# Designing a minibinder for a Thalassotalea HPt domain-containing protein

Target, an HPt domain-containing protein from Thalassotalea (possibly one domain of it): MEHLNTQIISEYTKALGKDVFLQTIDLYEQQAATYFTHLAEAVAKADYHAWQQHCHIMKSAAGNVGLNSLHQLLGSVEYSKDDFSQLNNELLKMRELHQLSLVELKKWLA

Starting binder, 79 residues: DEIEEIREKIREAIRIIKEKLENGLIDPSELDGTELFVRLILKALAKEENDEEAIKVLKKAIEDLKSVIEEFEKRREKQ

A model of the two together, with the target as the first chain:
Amino acid sequence: MEHLNTQIISEYTKALGKDVFLQTIDLYEQQAATYFTHLAEAVAKADYHAWQQHCHIMKSAAGNVGLNSLHQLLGSVEYSKDDFSQLNNELLKMRELHQLSLVELKKWLA
Amino acid sequence: DEIEEIREKIREAIRIIKEKLENGLIDPSELDGTELFVRLILKALAKEENDEEAIKVLKKAIEDLKSVIEEFEKRREKQ
């Protein structure tokens, strides 16, 4: 559970039940796909404001879901002034970490 | 019954959020993500219920959540 806040996940699982929480995670995944699309667009347009805006909402959502490592990564690059080739590399890391974290979460709840 | 079970789950979810807000465990700048997360919880609850009364309960929960968030934002601005 390297990438998870297992305490907050347990609180919500106890309150909602495993099935409802996993359905919530499925809806989160759908929303996250939209945010990743917007981050890719920000890179393509060299738009720091759009980059920060979408890192912020993703960071906030990840923290609430209990995805600690993703929350930390998004926070570390949210206000970055690096060139967009570097930010694109960070986006690829975010996609990979996001997928890994969700696999860990679903495995932990199994 | 199923409606009361949904009410219980909503109460518990909102209680968790209120407790974290009161203890400073949610950064005020991240309240938009907190609202998003609760809305996803409510969608998941509605997906399991097709009952019109359950949907009304969930819509009320969204209004209650907005009030909780607005009150915390107003308190923060006055400080």
């Amino acid at each position: 559970m390297e990438h998870l806040n297992t305490q907050i996940i347990s609180e919500y699982t106890k309150a909602l039940g495993k099935d409802v929480f996993l359905q919530t995670i499925d809806l989160y995944e759908q929303q996250a796909a939209t945010y990743f699309t917007h981050l890719a667009e920000a890179v393509a347009k060299a738009d720091y404001h759009a980059w920060q805006q979408h890192c912020h909402i993703m960071k906030s959502a990840a923290g609430n879901v209990g995805l600690n490592s993703l929350h930390q990564l998004l926070g570390s690059v949210e206000y970055s002034k690096d060139d967009f080739s570097q930010l694109n590399n960070e986006l690829l890391k975010m996609r990979e970490l996001h997928q890994l974290s969700l696999v860990e979460l679903k495995k932990w709840l199994a | 019954d199923e409606i009361e079970e949904i009410r219980e789950k909503i109460r518990e979810a909102i209680r968790i959020i209120k407790e974290k807000l009161e203890n400073g465990l949610i950064d005020p700048s991240e309240l938009d993500g907190t609202e998003l997360f609760v809305r996803l919880i409510l969608k998941a609850l509605a997906k399991e219920e097709n009952d019109e009364e359950a949907i009304k309960v969930l819509k009320k929960a969204i209004e209650d959540l907005k009030s909780v968030i607005e009150e915390f934002e107003k308190r923060r601005e006055k400080q």

The site is a largely helical surface. Binder helix 1 lies against target I8, E11, Y12, A15 and L16, the following loop meets target H56, K59, S60 and H71, and helix 2 covers a patch including target Y12, T24, L27, Y28 and V65.

All structures and binding effects here, however believable, are computed rather than measured. Each design mutates the current lead, the best binder so far, and mutations carry forward only when their design replaces it.

## The loop and the helical faces

Problem: Binder L25, in the loop, has no stable target contact. Should I expect L25A to leave binding intact, or change it?

Solution: Change it, for the better, by prediction, so this becomes the current lead. A25 also lacks a stable contact, but binder D32 gains a hydrogen bond to target S60. The smaller residue may let the loop settle differently.

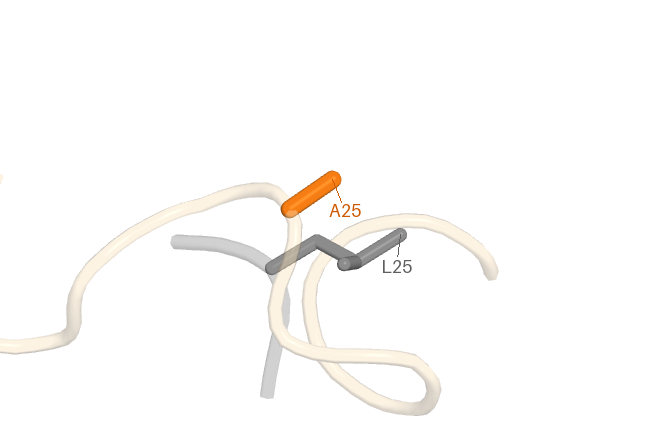
L25A, with the old side chain gray and the new orange; target residues, blue in close-ups, are too distant to appear. Each close-up shows one of several predicted models, with close polar atoms joined by dashes; some don't hold up in repeat predictions, and the text doesn't count them.

Problem: Binder A44, in helix 2, rests against target Q23 and T24. Does A44P disrupt association?

Solution: Yes, predicted association is severely disrupted. No reliable bound arrangement emerges, probably because proline distorts the helix.

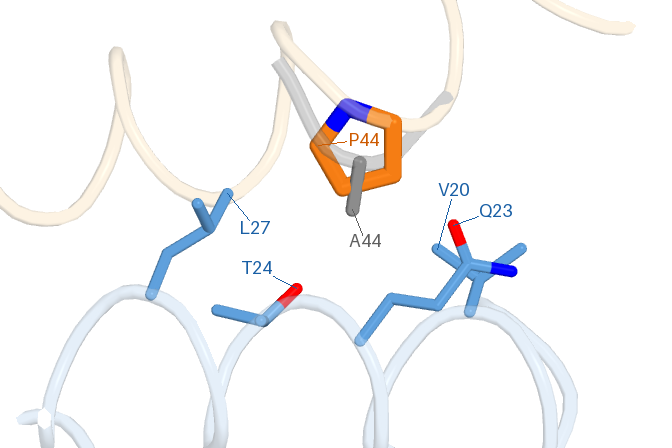
A44P beside target V20, Q23, T24 and L27.

Problem: Binder E12 (helix 1) touches target A15, and binder F37 (helix 2) nestles among target Y12, T24, N64 and V65. Should I expect E12F with F37S to boost binding?

Solution: No, expect a steep decline. The binder's placement becomes uncertain. Losing the F37 ring is a plausible cause, though neither mutation is isolated.

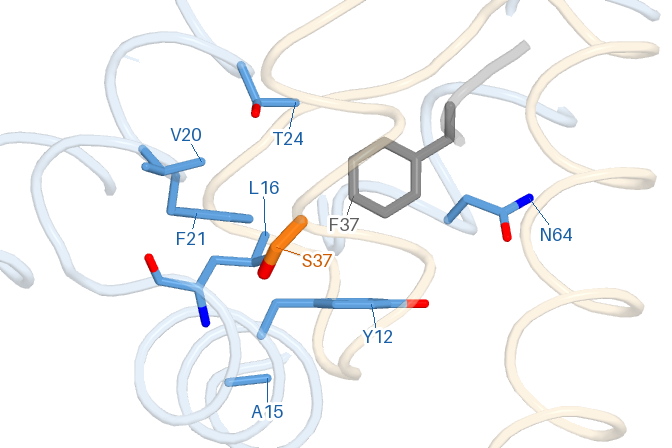
F37S overlaid on the earlier pose, near target Y12, F21, T24 and N64.

Problem: Binder I16, in helix 1, lies against target E11 and Y12. Should I expect I16G to preserve binding, or change it?

Solution: Expect a change, much for the worse. No convincing complex forms in the model. Glycine removes the packing side chain and may also loosen the helix.

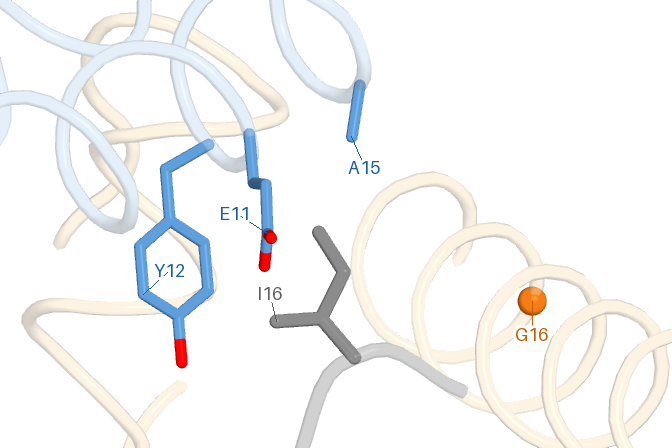
I16G overlaid on the earlier pose, with target E11, Y12 and A15.

Problem: Binder I16 meets target E11 and Y12, while binder E30, in the loop, touches target S60, salt-bridges K59 and hydrogen-bonds to H71. Does I16F with E30H disrupt association?

Solution: Yes, modelled association suffers greatly. The docking is unresolved. Phenylalanine may crowd helix 1, or histidine may forfeit the charge pairing.

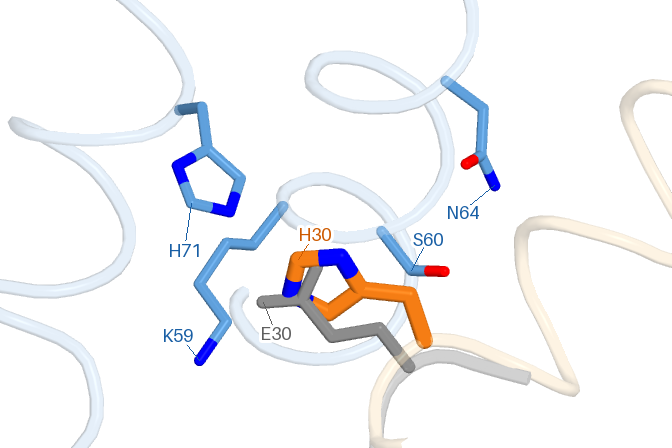
E30H with target K59, S60, N64 and H71.

Problem: Binder I17, in helix 1, only grazes target Y12. Should I expect I17Y to boost binding?

Solution: No, expect a large drop. The binder finds no dependable position. So slight an original contact does not explain this; perhaps the ring disturbs the binder's own packing.

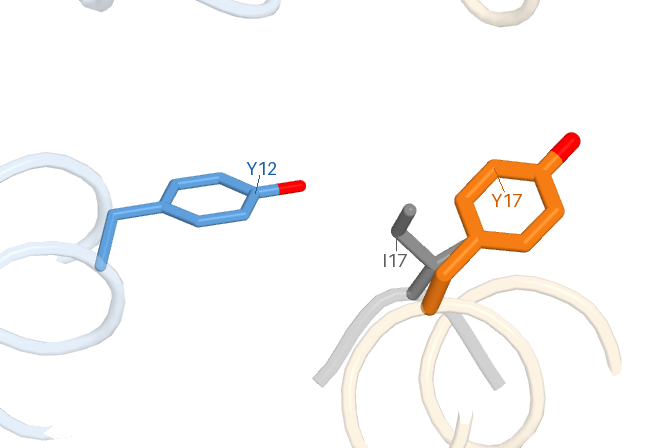
I17Y beside target Y12.

## Helix 2 and its neighbours

Problem: Early in helix 2, binder D32 hydrogen-bonds to target H56 and S60 and touches I57, while binder T34 hydrogen-bonds to target N64. Should I expect D32Q with T34R to leave binding intact, or change it?

Solution: Change it, with a far worse prediction. No trustworthy complex results. The longer side chains may not fit this polar patch together, but their effects cannot be separated.

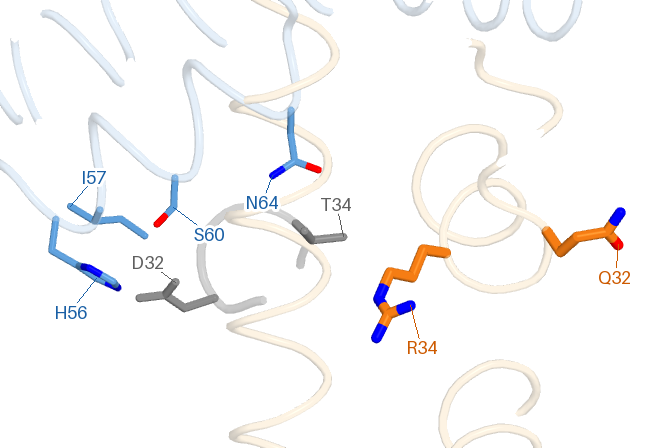
D32Q and T34R overlaid on the earlier pose, with target H56, I57, S60 and N64.

Problem: Binder K9 (helix 1) hydrogen-bonds to the backbone of target L16, and binder L36 (helix 2) touches target Q31, Y35 and I57. Does K9V with L36F disrupt association?

Solution: Yes, severe disruption is predicted. Placement is unreliable. Valine cannot supply lysine's hydrogen bond, and phenylalanine may be too bulky; either could matter.

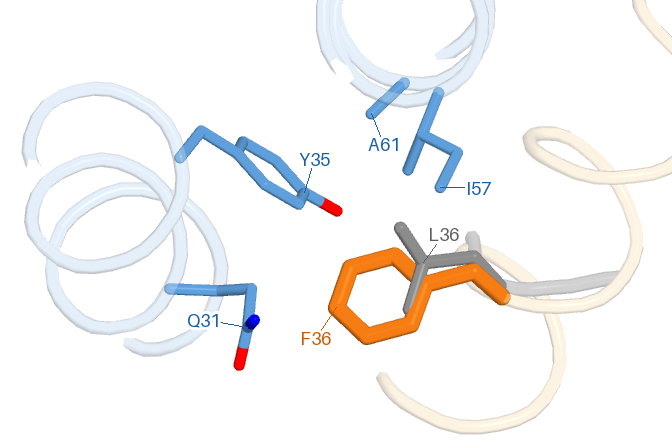
L36F among target Q31, Y35, I57 and A61.

Problem: Binder L40, in helix 2, presses against target L27 and Y28. Should I expect L40E to boost binding?

Solution: No, expect a sharp decline. No clear binding mode remains, probably because burying a charge against these hydrophobic side chains is costly.

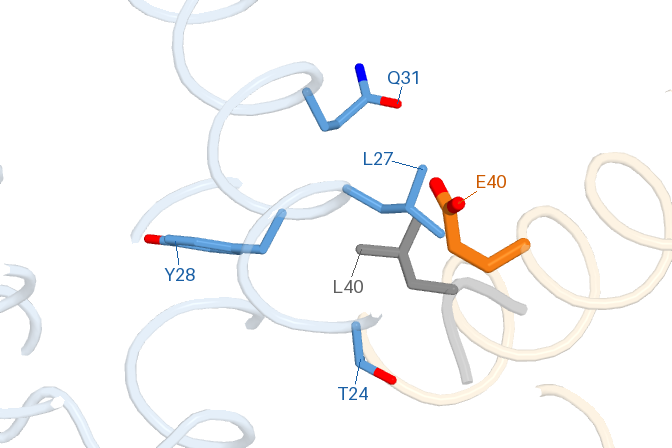
L40E overlaid on the earlier pose, with target T24, L27, Y28 and Q31.

Problem: In helix 2, binder L36 meets target Q31, Y35 and I57, and binder I41 meets target L16. Should I expect L36Y with I41K to preserve binding, or change it?

Solution: Expect it to become much worse. The complex is poorly defined. Extra bulk at 36, charge at the hydrophobic position 41, or both may be responsible.

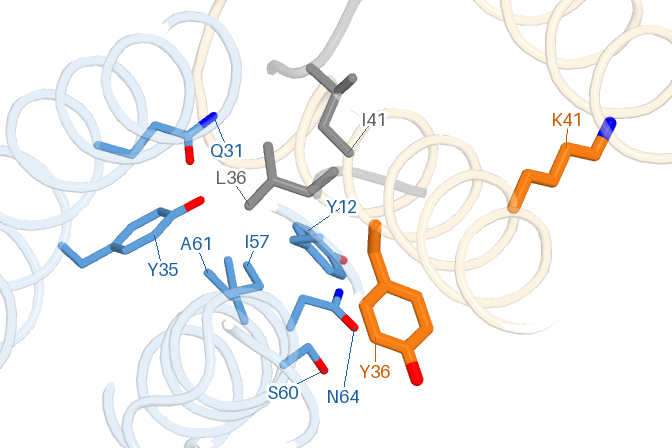
L36Y and I41K near target Y12, Q31, Y35 and I57.

Problem: Binder E12 touches target A15, and binder D32 engages target H56, I57 and S60. Does E12F with D32T disrupt association?

Solution: Yes, computed association is badly disrupted. The model cannot place the binder securely. Threonine may suit the helix start poorly, but E12F, never tested alone, is also suspect.

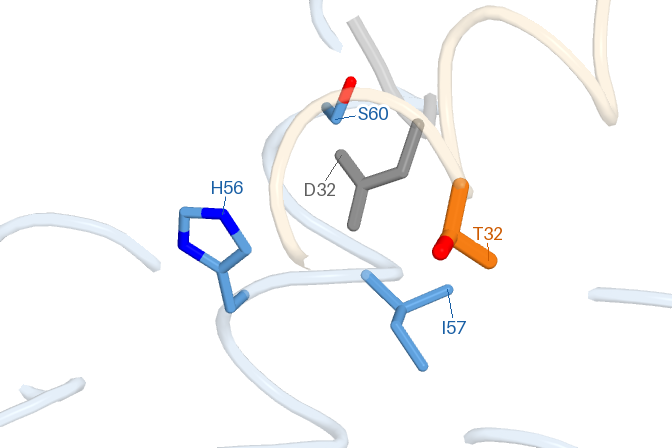
D32T with target H56, I57 and S60.

Problem: Binder I16 contacts target E11 and Y12, and binder E30 contacts target K59, S60 and H71. Should I expect I16A with E30T to boost binding?

Solution: No, expect a major loss. No firm docking emerges. Reduced packing at 16 would echo I16G, though losing the charge at 30 may contribute.

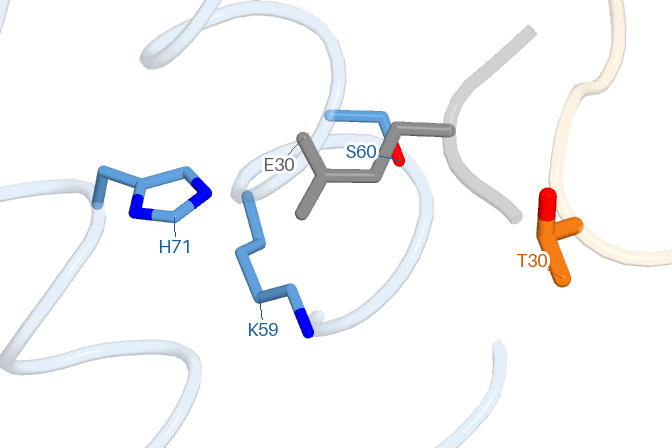
E30T overlaid on the earlier pose, with target K59, S60 and H71.

Problem: Binder A44 sets its methyl group against target Q23 and T24. Should I expect A44L to leave binding intact, or change it?

Solution: Change it, greatly for the worse, by prediction. The bound position is uncertain. Leucine suits helices, so crowding is the likelier explanation.

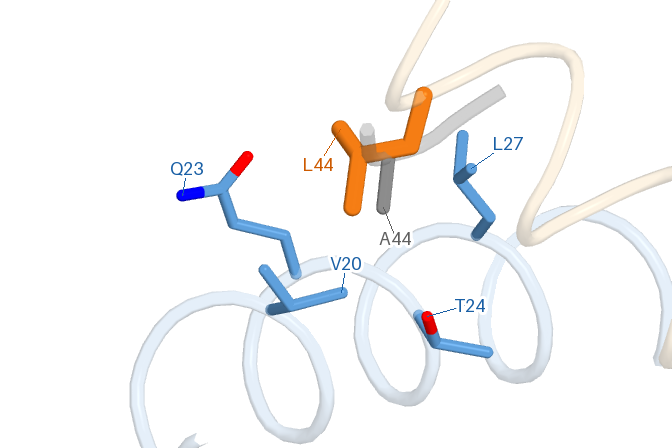
A44L beside target V20, Q23, T24 and L27.

## Around target Y12

Problem: Binder I17 just brushes target Y12. Does I17W disrupt association?

Solution: Yes, strong disruption is predicted. W17 still hardly reaches target Y12, while binder I16 loses its packing against that residue and binder T34 its packing against target N64. As with tyrosine, a large ring may unsettle the binder's own structure.

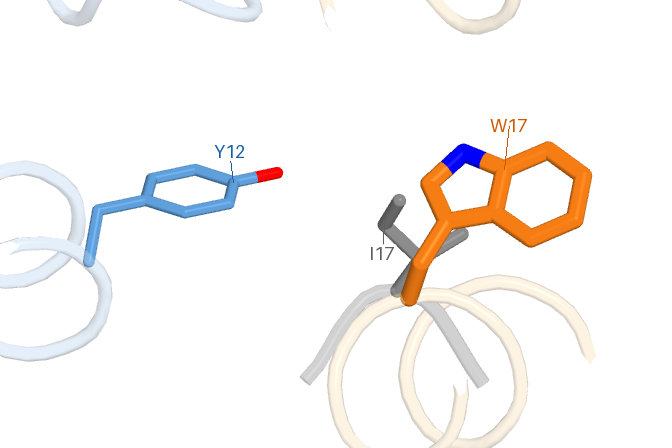
I17W beside target Y12.

Problem: Binder F37 sits between target Y12, T24, N64 and V65. Should I expect F37D to boost binding?

Solution: No, expect a drastic decline. No credible complex remains. A short, charged side chain probably leaves this largely nonpolar hollow unfilled.

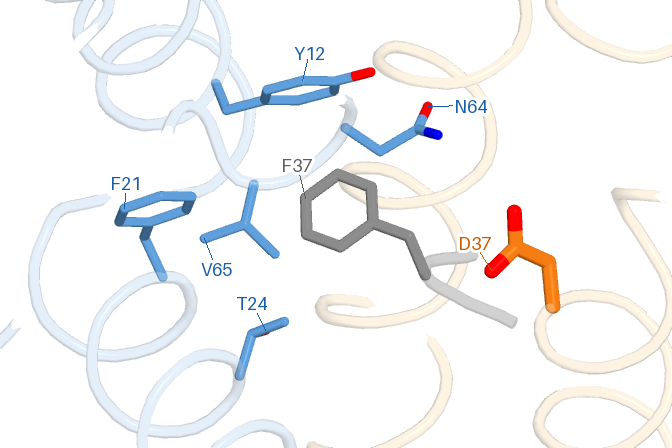
F37D overlaid on the earlier pose, with target Y12, F21, T24, N64 and V65.

Problem: Binder F37 occupies that hollow, and binder L40 touches target L27 and Y28. Should I expect F37L with L40Y to preserve binding, or change it?

Solution: Expect a large change for the worse. The docking is again unresolved. Both replacements retain hydrophobic surface, suggesting that shape matters at one or both positions.

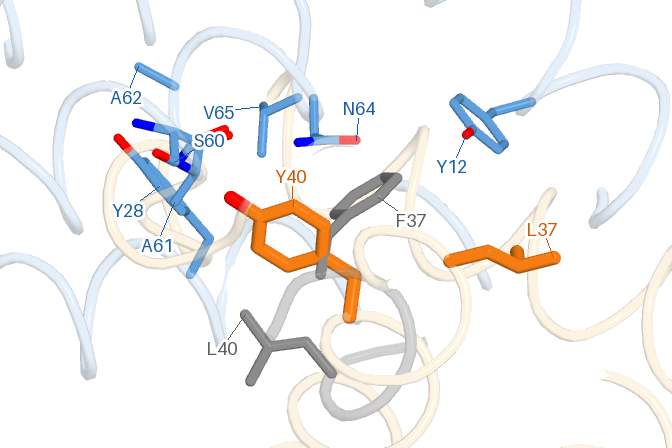
F37L and L40Y overlaid on the earlier pose, near target Y12, Y28, N64 and V65.

## The polar edges

Problem: Binder K20 (helix 1) touches target I8 and salt-bridges E11, while binder D32 hydrogen-bonds to target H56 and S60 and touches I57. Does K20T with D32E disrupt association?

Solution: No, predicted association is promoted, and this becomes the current lead. T20 keeps target I8 and E32 keeps target I57, but the old salt bridge and hydrogen bonds disappear, as does binder K9's bond to target L16. In exchange, binder R15 salt-bridges target E11, the binder's A25 backbone hydrogen-bonds to target H71, and binder I26 meets target G63. The interface may settle into a better fit, though neither mutation can take sole credit.

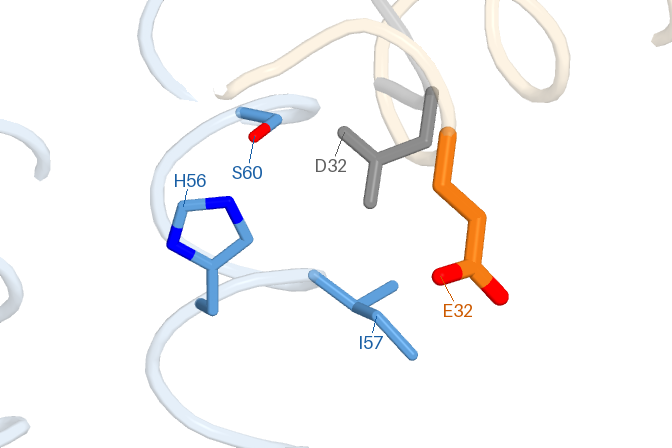
D32E with target H56, I57 and S60.

Problem: Binder E30 engages target K59, S60 and H71, and binder A44 now touches only target Q23. Should I expect E30D with A44Q to boost binding?

Solution: No, expect a decline. D30 keeps those partners and adds a hydrogen bond to target S60, Q44 touches target Q23 and L27, and binder S29 hydrogen-bonds to target K59. However, binder A25 loses target H71 and binder L36 loses target Q31. A shorter acid or a larger residue at 44 may shift the binder unfavorably.

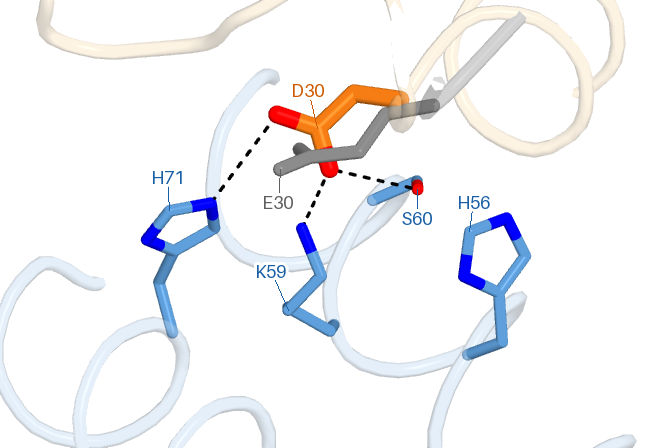
E30D with target H56, K59, S60 and H71.

## The whole interface

The best design carries L25A, K20T and D32E. It is predicted to bind far better than the start, with a confidently modelled interface.

Final binder: DEIEEIREKIREAIRIIKETLENGAIDPSELEGTELFVRLILKALAKEENDEEAIKVLKKAIEDLKSVIEEFEKRREKQ

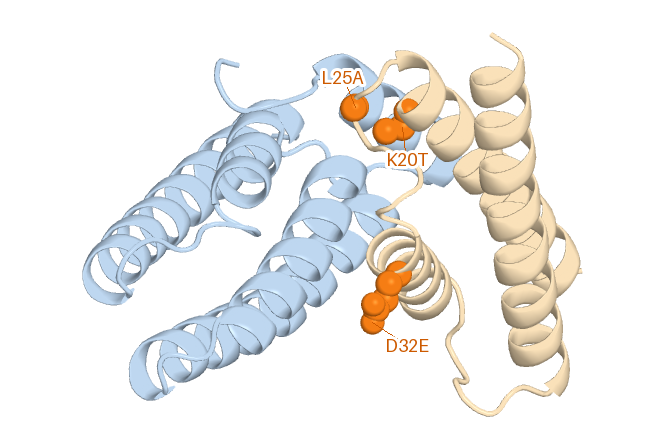
The final complex, with the target pale blue, the binder pale orange and the mutated side chains as orange spheres.

The predictions favor a closely fitted hydrophobic face on the binder: aromatic F37 between target Y12 and V65, aliphatic L40 against target L27 and Y28, I16 against target Y12, and a small alanine at 44. Paired mutations suggest, less firmly, keeping L36 and I41.

At the edges, they favor a small residue at binder position 25, glutamate at 30 facing target K59 and H71, and T20 together with E32. They disfavor acids at 37 or 40, glycine at 16, large rings at 17, and proline or added bulk at 44.